Editing a nanobody against an S4 domain protein

The target is an RNA-binding S4 domain-containing protein from Sphingomonadales.

Target sequence: MSSGGSGESQRVDKFLWFSRLTKTRGEAQALAESRRLRIDGRVVSRPSALVRPGSVLAFTRFGKVRIVRVDILPTRRGSATDSQLLYSDLTQD

Starting nanobody binder, numbered sequentially rather than by an antibody scheme: QLQLVESGGGLVQAGGSMRLSCAASRNIRNYILGWHRQAPGKQRELVAKIDNYSAEYADSVKGRFTISRDNTKNTVYLQMNSLKVEDTAVYYCAAADYRTSEVYWGQGTQVTVSS

Modelled complex:
């Protein structure tokens, strides 16, 4: 038994930055603070809002909507190539 | 430590088919599996990935390539149909650990599509 009953979670600003969905953590924080980010359909206002494997994120960058499902919670900001395995892009499906 | 070994690459004519296999040294149930490719002078790009629920494909291969996994054989496959010269690349198997986020890579297998 590794963790408590709800499983592991991560701040959404860290997830977005670590998985290279934003170029900076500040950009991720701004998305949340400006209410341009939804987690599982709900608008969030705090960069500290939590995501888990299976969480669905919707946000707008540069006028385009991105919809992704969290697959793996990264422990660091990895390479762009590695990061493509951490989420599923649902925008065009 | 997870080891991945690709096989099945080689020379194929355009329009043909090829199946790549990637054998893992350990149980793959706790990994997201993927295939990437790298053509000369280009960056490595995701081709397909598969988790326990669904598969995702690059736009350039949708409808032509199918990723699948066999957890009992610890193997992931890439079925490539209707191959085009632009599919020529070294294809790499990758696995991402759900718990640690560590990503493991195979050595790559060359796929060459001739016209």
């Amino acid at each position: 038994m590794s963790s408590g009953g709800s499983g592991e979670s991560q701040r959404v600003d860290k997830f977005l930055w670590f998985s290279r969905l934003t170029k900076t953590r500040g950009e991720a924080q701004a998305l949340a603070e400006s209410r341009r980010l939804r987690i599982d359909g709900r608008v969030v206002s705090r960069p500290s809002a939590l995501v888990r494997p299976g969480s669905v994120l919707a946000f707008t960058r540069f006028g385009k909507v991105r919809i992704v499902r969290v697959d793996i919670l990264p422990t660091r900001r990895g390479s762009a190539t590695d990061s493509q395995l951490l989420y599923s892009d649902l925008t065009q499906d | 430590q997870l080891q991945l070994v690709e096989s099945g690459g080689g020379l194929v004519q355009a329009g043909g088919s090829m199946r790549l296999s990637c054998a893992a040294s350990r149980n793959i149930r706790n990994y997201i599996l993927g295939w990437h490719r790298q053509a000369p002078g280009k960056q490595r790009e995701l081709v397909a990935k598969i988790d326990n629920y669904s598969a995702e494909y690059a736009d350039s291969v949708k409808g032509r390539f199918t990723i699948s996994r066999d957890n009992t054989k610890n193997t992931v496959y890439l079925q490539m149909n209707s191959l085009k010269v632009e599919d020529t690349a070294v294809y790499y198997c990758a696995a991402a650990d759900y718990r640690t986020s560590e990503v493991y890579w195979g050595q790559g297998t060359q796929v060459t599509v001739s016209s």

Every structure and effect described here comes from computational prediction, and none is measured.

In step 1, the binder bearing A to V at position 96 and R to Q at position 99 is predicted to fall far below the reference, meaning the best design so far, here the starting one. Both sites lie in the CDR3 loop, where A96 rests against target L85 and R99 only grazes target S2 and E8. The variant cannot be placed reliably on the target. Branched valine may crowd L85, but the paired edits cannot be judged separately, and both are dropped.

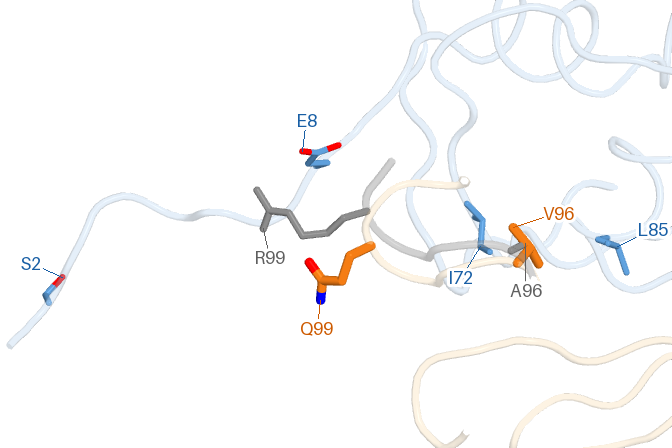
A to V at position 96 and R to Q at position 99, with old side chains gray, new ones orange, and target S2, E8, I72 and L85 blue. The close-ups each come from a single predicted structure, whose polar contacts are dashed; the text counts only contacts that most of the models share.

In step 2, owing to T to R at position 100, the modelled complex weakens sharply. In the reference, this CDR3 threonine only brushes target T75, so its contacts do little to explain the loss. Perhaps a long, charged side chain disturbs the loop's shape. Threonine stays.

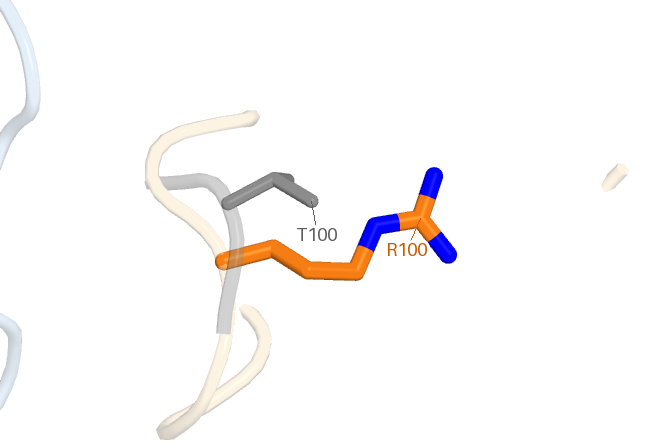
T to R at binder position 100, with no target residue near enough to show.

Step 3 combines I to M at position 32 with S to I at position 101, a change predicted to reduce affinity greatly. In CDR1, I32 lies against target D71 and I72. In CDR3, S101 sits against target P74 and hydrogen bonds with target T75, including its backbone. Isoleucine at 101 removes the hydroxyl and adds bulk, a plausible cause that this pair alone cannot establish. Neither edit is kept.

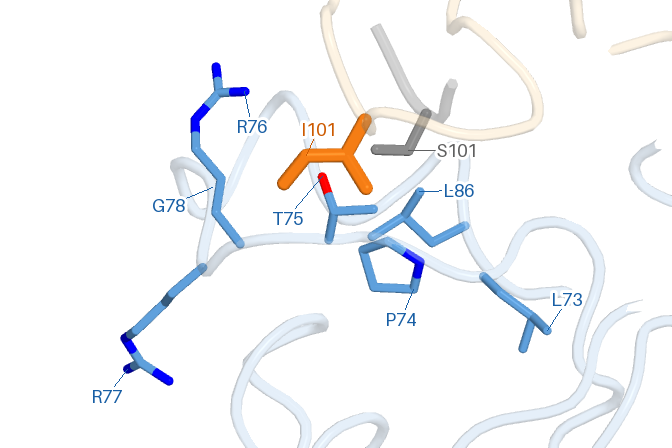
S to I at binder position 101, with target L73 through G78 and L86.

In step 4, S to A at position 54 in the binder is expected to leave affinity about the same. Neither residue at this CDR2 site makes lasting contact with the target, so the hydroxyl appears dispensable. The reference is unchanged.

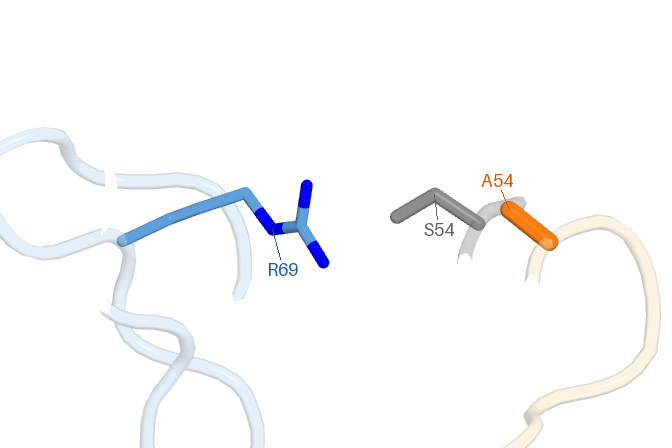
S to A at binder position 54, with target R69.

In step 5, the binder bearing K to N at position 49 is predicted to perform far worse than the reference. K49, in CDR2, forms a salt bridge with target D71, hydrogen bonds to the target backbone at Q84 and Y87, and leans on target L85. Asparagine is shorter and uncharged, so it probably cannot sustain this network. Lysine is retained.

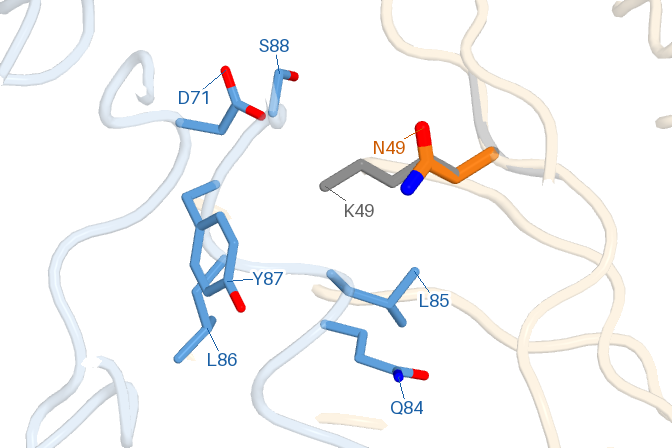
K to N at binder position 49, overlaid on the reference pose, with target D71 and Q84 through S88.

In step 6, with A to M at position 94 and Y to N at position 98, the computed complex becomes much weaker. Within CDR3, A94 just reaches target L85, while Y98 lies against target I72. Methionine may be too large, or asparagine may be a poor substitute for an aromatic ring on a hydrophobic surface. Either could account for the result, and both are discarded.

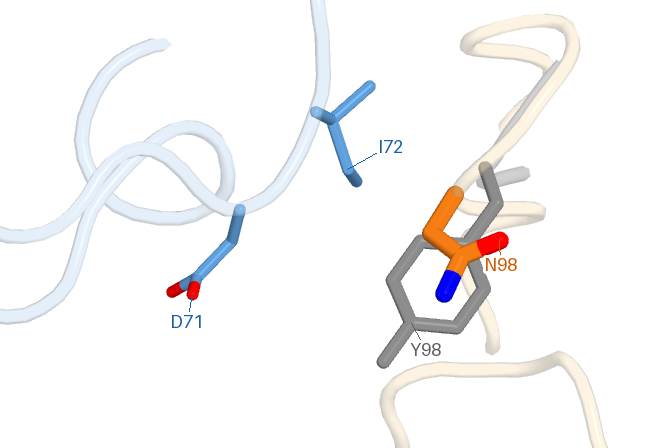
Y to N at binder position 98, with target D71 and I72.

Step 7 pairs I to T at position 32 with R to K at position 99, and is predicted to be roughly neutral for affinity. Where binder I32 fits against target D71 and I72, threonine only skims target I72 and L85. Binder K99 keeps the positive charge and stays peripheral, glancing off target G4. Close packing at 32 seems unnecessary in this pairing, but the reference stands.

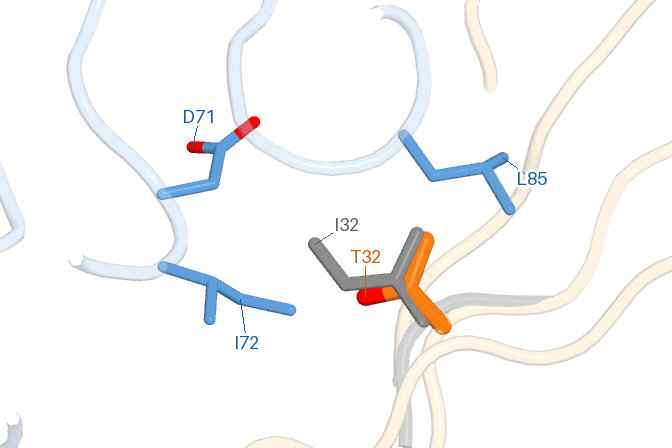
I to T at binder position 32, with target D71, I72 and L85.

In step 8, S to W at position 101 in the binder is expected to lower affinity severely. Serine fits beside target P74 and hydrogen bonds to target T75, whereas the tryptophan variant finds no convincing placement. This lone edit suggests that there is little room against the target loop. It is not adopted.

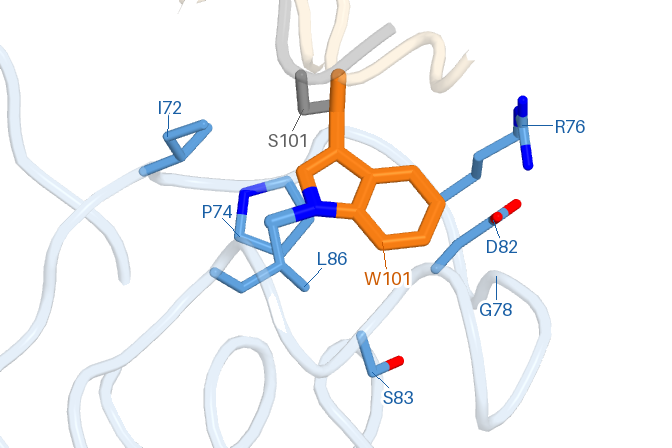
S to W at binder position 101, with target residues including I72, P74, R76, D82 and L86.

In step 9, the binder bearing E to V at position 56 and S to G at position 101 is predicted to outperform the reference. In CDR2, the hydrogen bond from E56 to the backbone of target D89 gives way to faint contact between valine and target S88. Glycine gives up serine's hydrogen bonds and only lightly meets target I72, P74 and L86, but neighbouring binder T100 gains a backbone-to-backbone hydrogen bond with target T75. Glycine's small size and flexibility may let the main chains pair, although neither edit can be credited alone. Both enter the new reference.

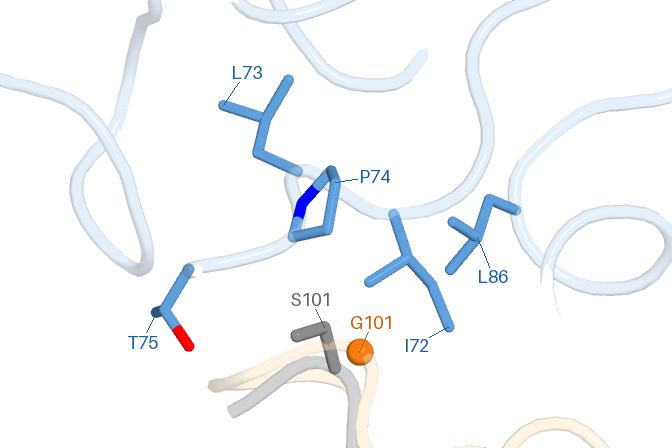
S to G at binder position 101, with target I72 through T75 and L86.

In step 10, owing to K to I at position 49 and V to L at position 103, the predicted complex weakens greatly. Isoleucine cannot reproduce lysine's salt bridge to target D71 or its hydrogen bonds, which now extend to target S88. In CDR3, V103 nestles against target D82 and L85. Given step 5, losing lysine could be explanation enough, leaving the effect of leucine unknown. Neither edit goes forward.

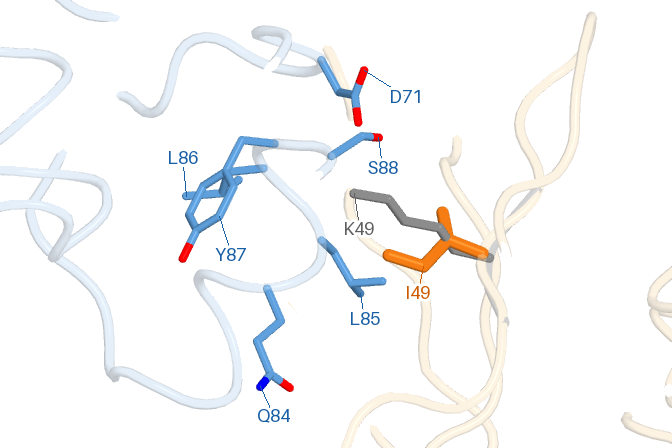
K to I at binder position 49, overlaid on the reference pose, with target D71 and Q84 through S88.

In step 11, N to Y at position 30 is an essentially affinity-neutral change in the modelled complex. This CDR1 site has no persistent target contact before or after, so the added ring presumably finds nothing to grip. Asparagine remains.

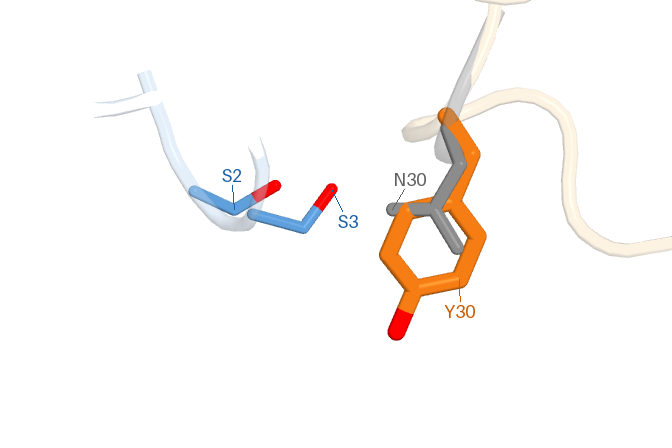
N to Y at binder position 30, with target S2 and S3.

In step 12, A to T at position 96 in the binder is expected to cause a large drop in affinity. Alanine presents just a methyl group to target L85. Threonine brings a branch and a hydroxyl to that hydrophobic contact, so crowding, polarity or both may be responsible. The edit is set aside.

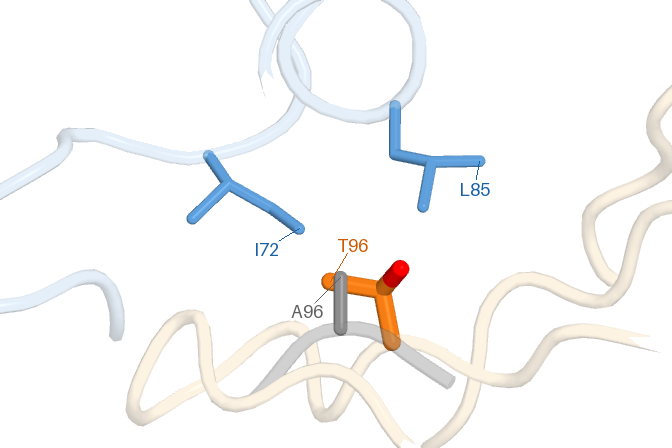
A to T at binder position 96, with target I72 and L85.

In step 13, the binder bearing A to E at position 95 and T to L at position 100 is predicted to trail the reference by a wide margin. A95, in CDR3, has only marginal contact with target L85, while binder T100 both lies against target T75 and bonds to it through the backbone. Glutamate may put a charge in a cramped spot, or leucine may shift the loop out of alignment. The causes remain entangled, and both edits are dropped.

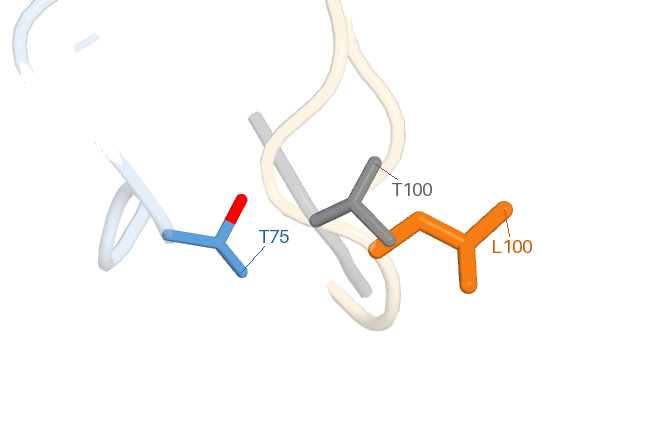
T to L at binder position 100, with target T75.

In step 14, as a result of A to I at position 96, the modelled complex is far weaker. Isoleucine is hydrophobic and might seem a natural partner for target L85, yet the variant has no well-defined binding arrangement. Taken with threonine, and with valine in the first pair, this points to size or branching more than polarity. Alanine stays.

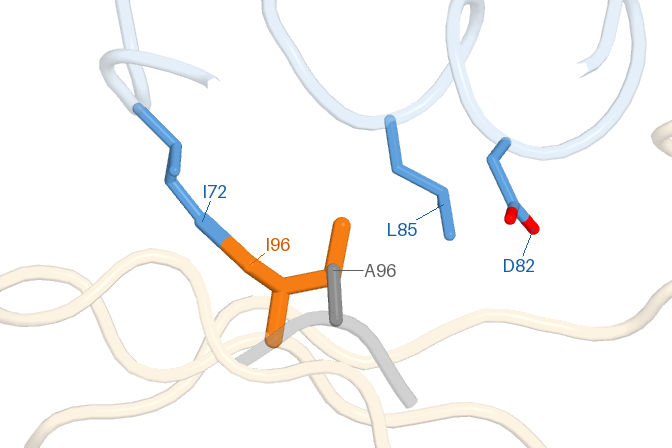
A to I at binder position 96, with target I72, D82 and L85.

In step 15, G to V at position 101 is computed to be a strongly affinity-reducing change. Glycine's light contact with target I72, P74 and L86 might suggest a hydrophobic pocket to fill. More likely, valine holds the loops apart or restricts the backbone shape that lets binder T100 meet target T75. Glycine is kept.

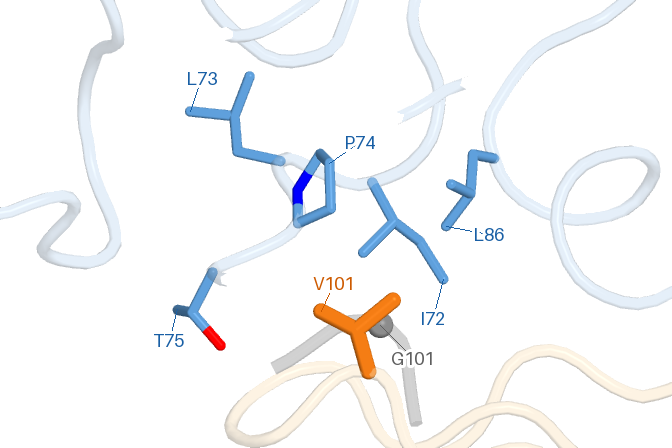
G to V at binder position 101, with target I72 through T75 and L86.

In step 16, R to H at position 99 in the binder is expected to leave affinity largely intact. Arginine grazes target S6, L73 and T75, and histidine still brushes the latter two. Elsewhere, binder I32 loses its packing against target D71 at no evident cost. Position 99 seems not to need a full positive charge, and the reference does not change.

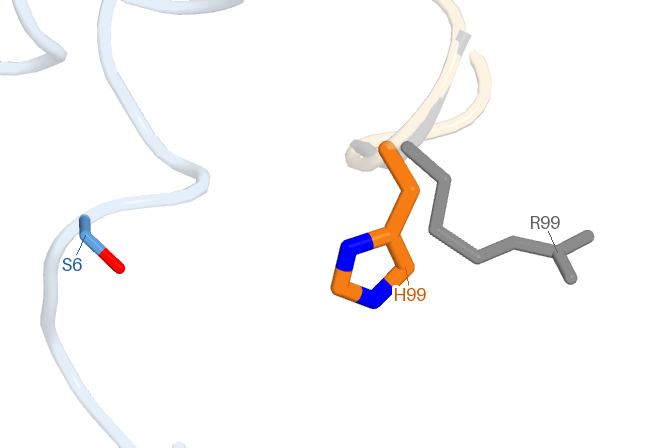
R to H at binder position 99, with target S6.

In step 17, the binder bearing I to M at position 32 is predicted to surpass the reference. Isoleucine lies against target D71 and I72, while methionine keeps only the D71 contact, so the contacts do not explain the gain. A flexible, unbranched chain may simply settle more easily. This variant becomes the reference, and it suggests that isoleucine at 101 was the trouble in step 3, though the surrounding sequence differs.

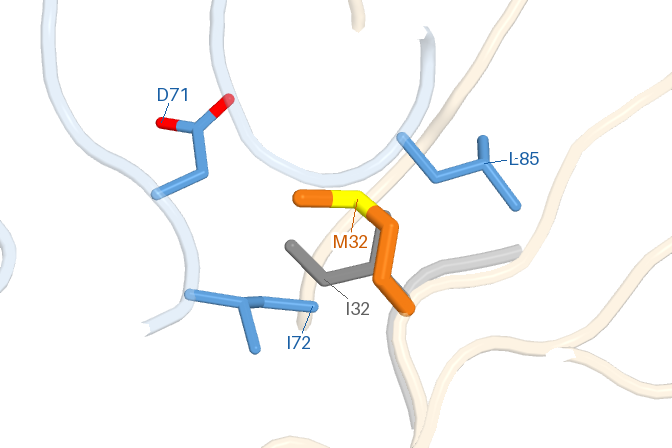
I to M at binder position 32, with target D71, I72 and L85.

In step 18, owing to R to Y at position 99 and G to Y at position 101, the computed complex weakens drastically. Binder R99 only skims target L73 and T75, while binder G101 lies in light contact with target I72 through P74 and L86. Since 99 tolerates other residues and 101 repeatedly fares poorly with bulk, tyrosine at 101 is the likelier cause. Neither edit is kept.

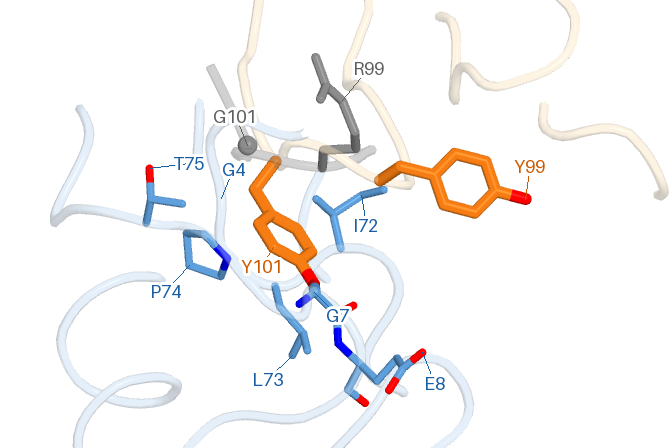
R to Y at binder position 99 and G to Y at 101, with target G4, G7, E8 and I72 through T75.

The best design overall comes from step 17 and carries I to M at position 32, E to V at position 56 and S to G at position 101. It is predicted to be far better than the start, with moderate confidence in its modelled interface.

Final sequence: QLQLVESGGGLVQAGGSMRLSCAASRNIRNYMLGWHRQAPGKQRELVAKIDNYSAVYADSVKGRFTISRDNTKNTVYLQMNSLKVEDTAVYYCAAADYRTGEVYWGQGTQVTVSS

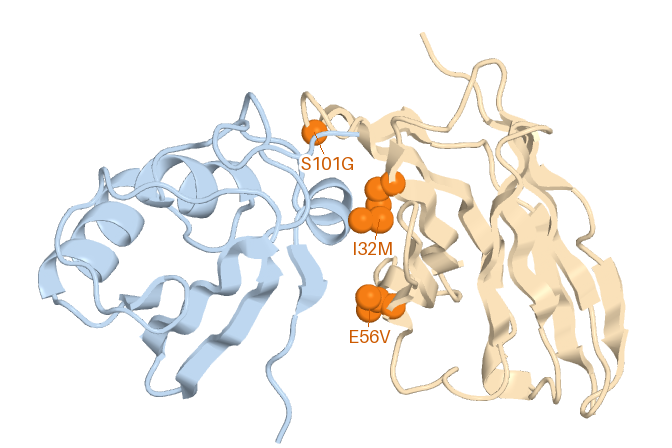
The whole final complex, with the target pale blue, the binder pale orange and side chains that differ from the start as orange spheres.

The predictions favor a binder that covers the target stretch from D71 to R76 and the region from T81 to S88, much of it helical. Binder position 49 calls for lysine, whose length and charge let it pair with target D71 while hydrogen bonding to target Q84, Y87 and S88. Position 96 calls for a small residue, alanine, against target L85. Threonine at 100 with glycine at 101 is associated with backbone pairing to target T75, and methionine is preferred at 32. Valine at 56 accompanies the glycine, with its own contribution unknown.

Other binder residues support the modelled interface without being tested individually. Y98 covers target I72, E102 forms a salt bridge with target R76, and V103 meets target D82 and L85. The framework residues H36, R44, L46 and W105 line the target helix.

The predictions argue against removing the lysine at 49, putting larger or branched side chains at 96 or 101, and replacing the threonine at 100 with arginine. Binder positions 30, 54 and 99 accept some substitutions without predicted gain. Against this target, small residues at the closest approaches appear to serve better than added hydrophobic bulk.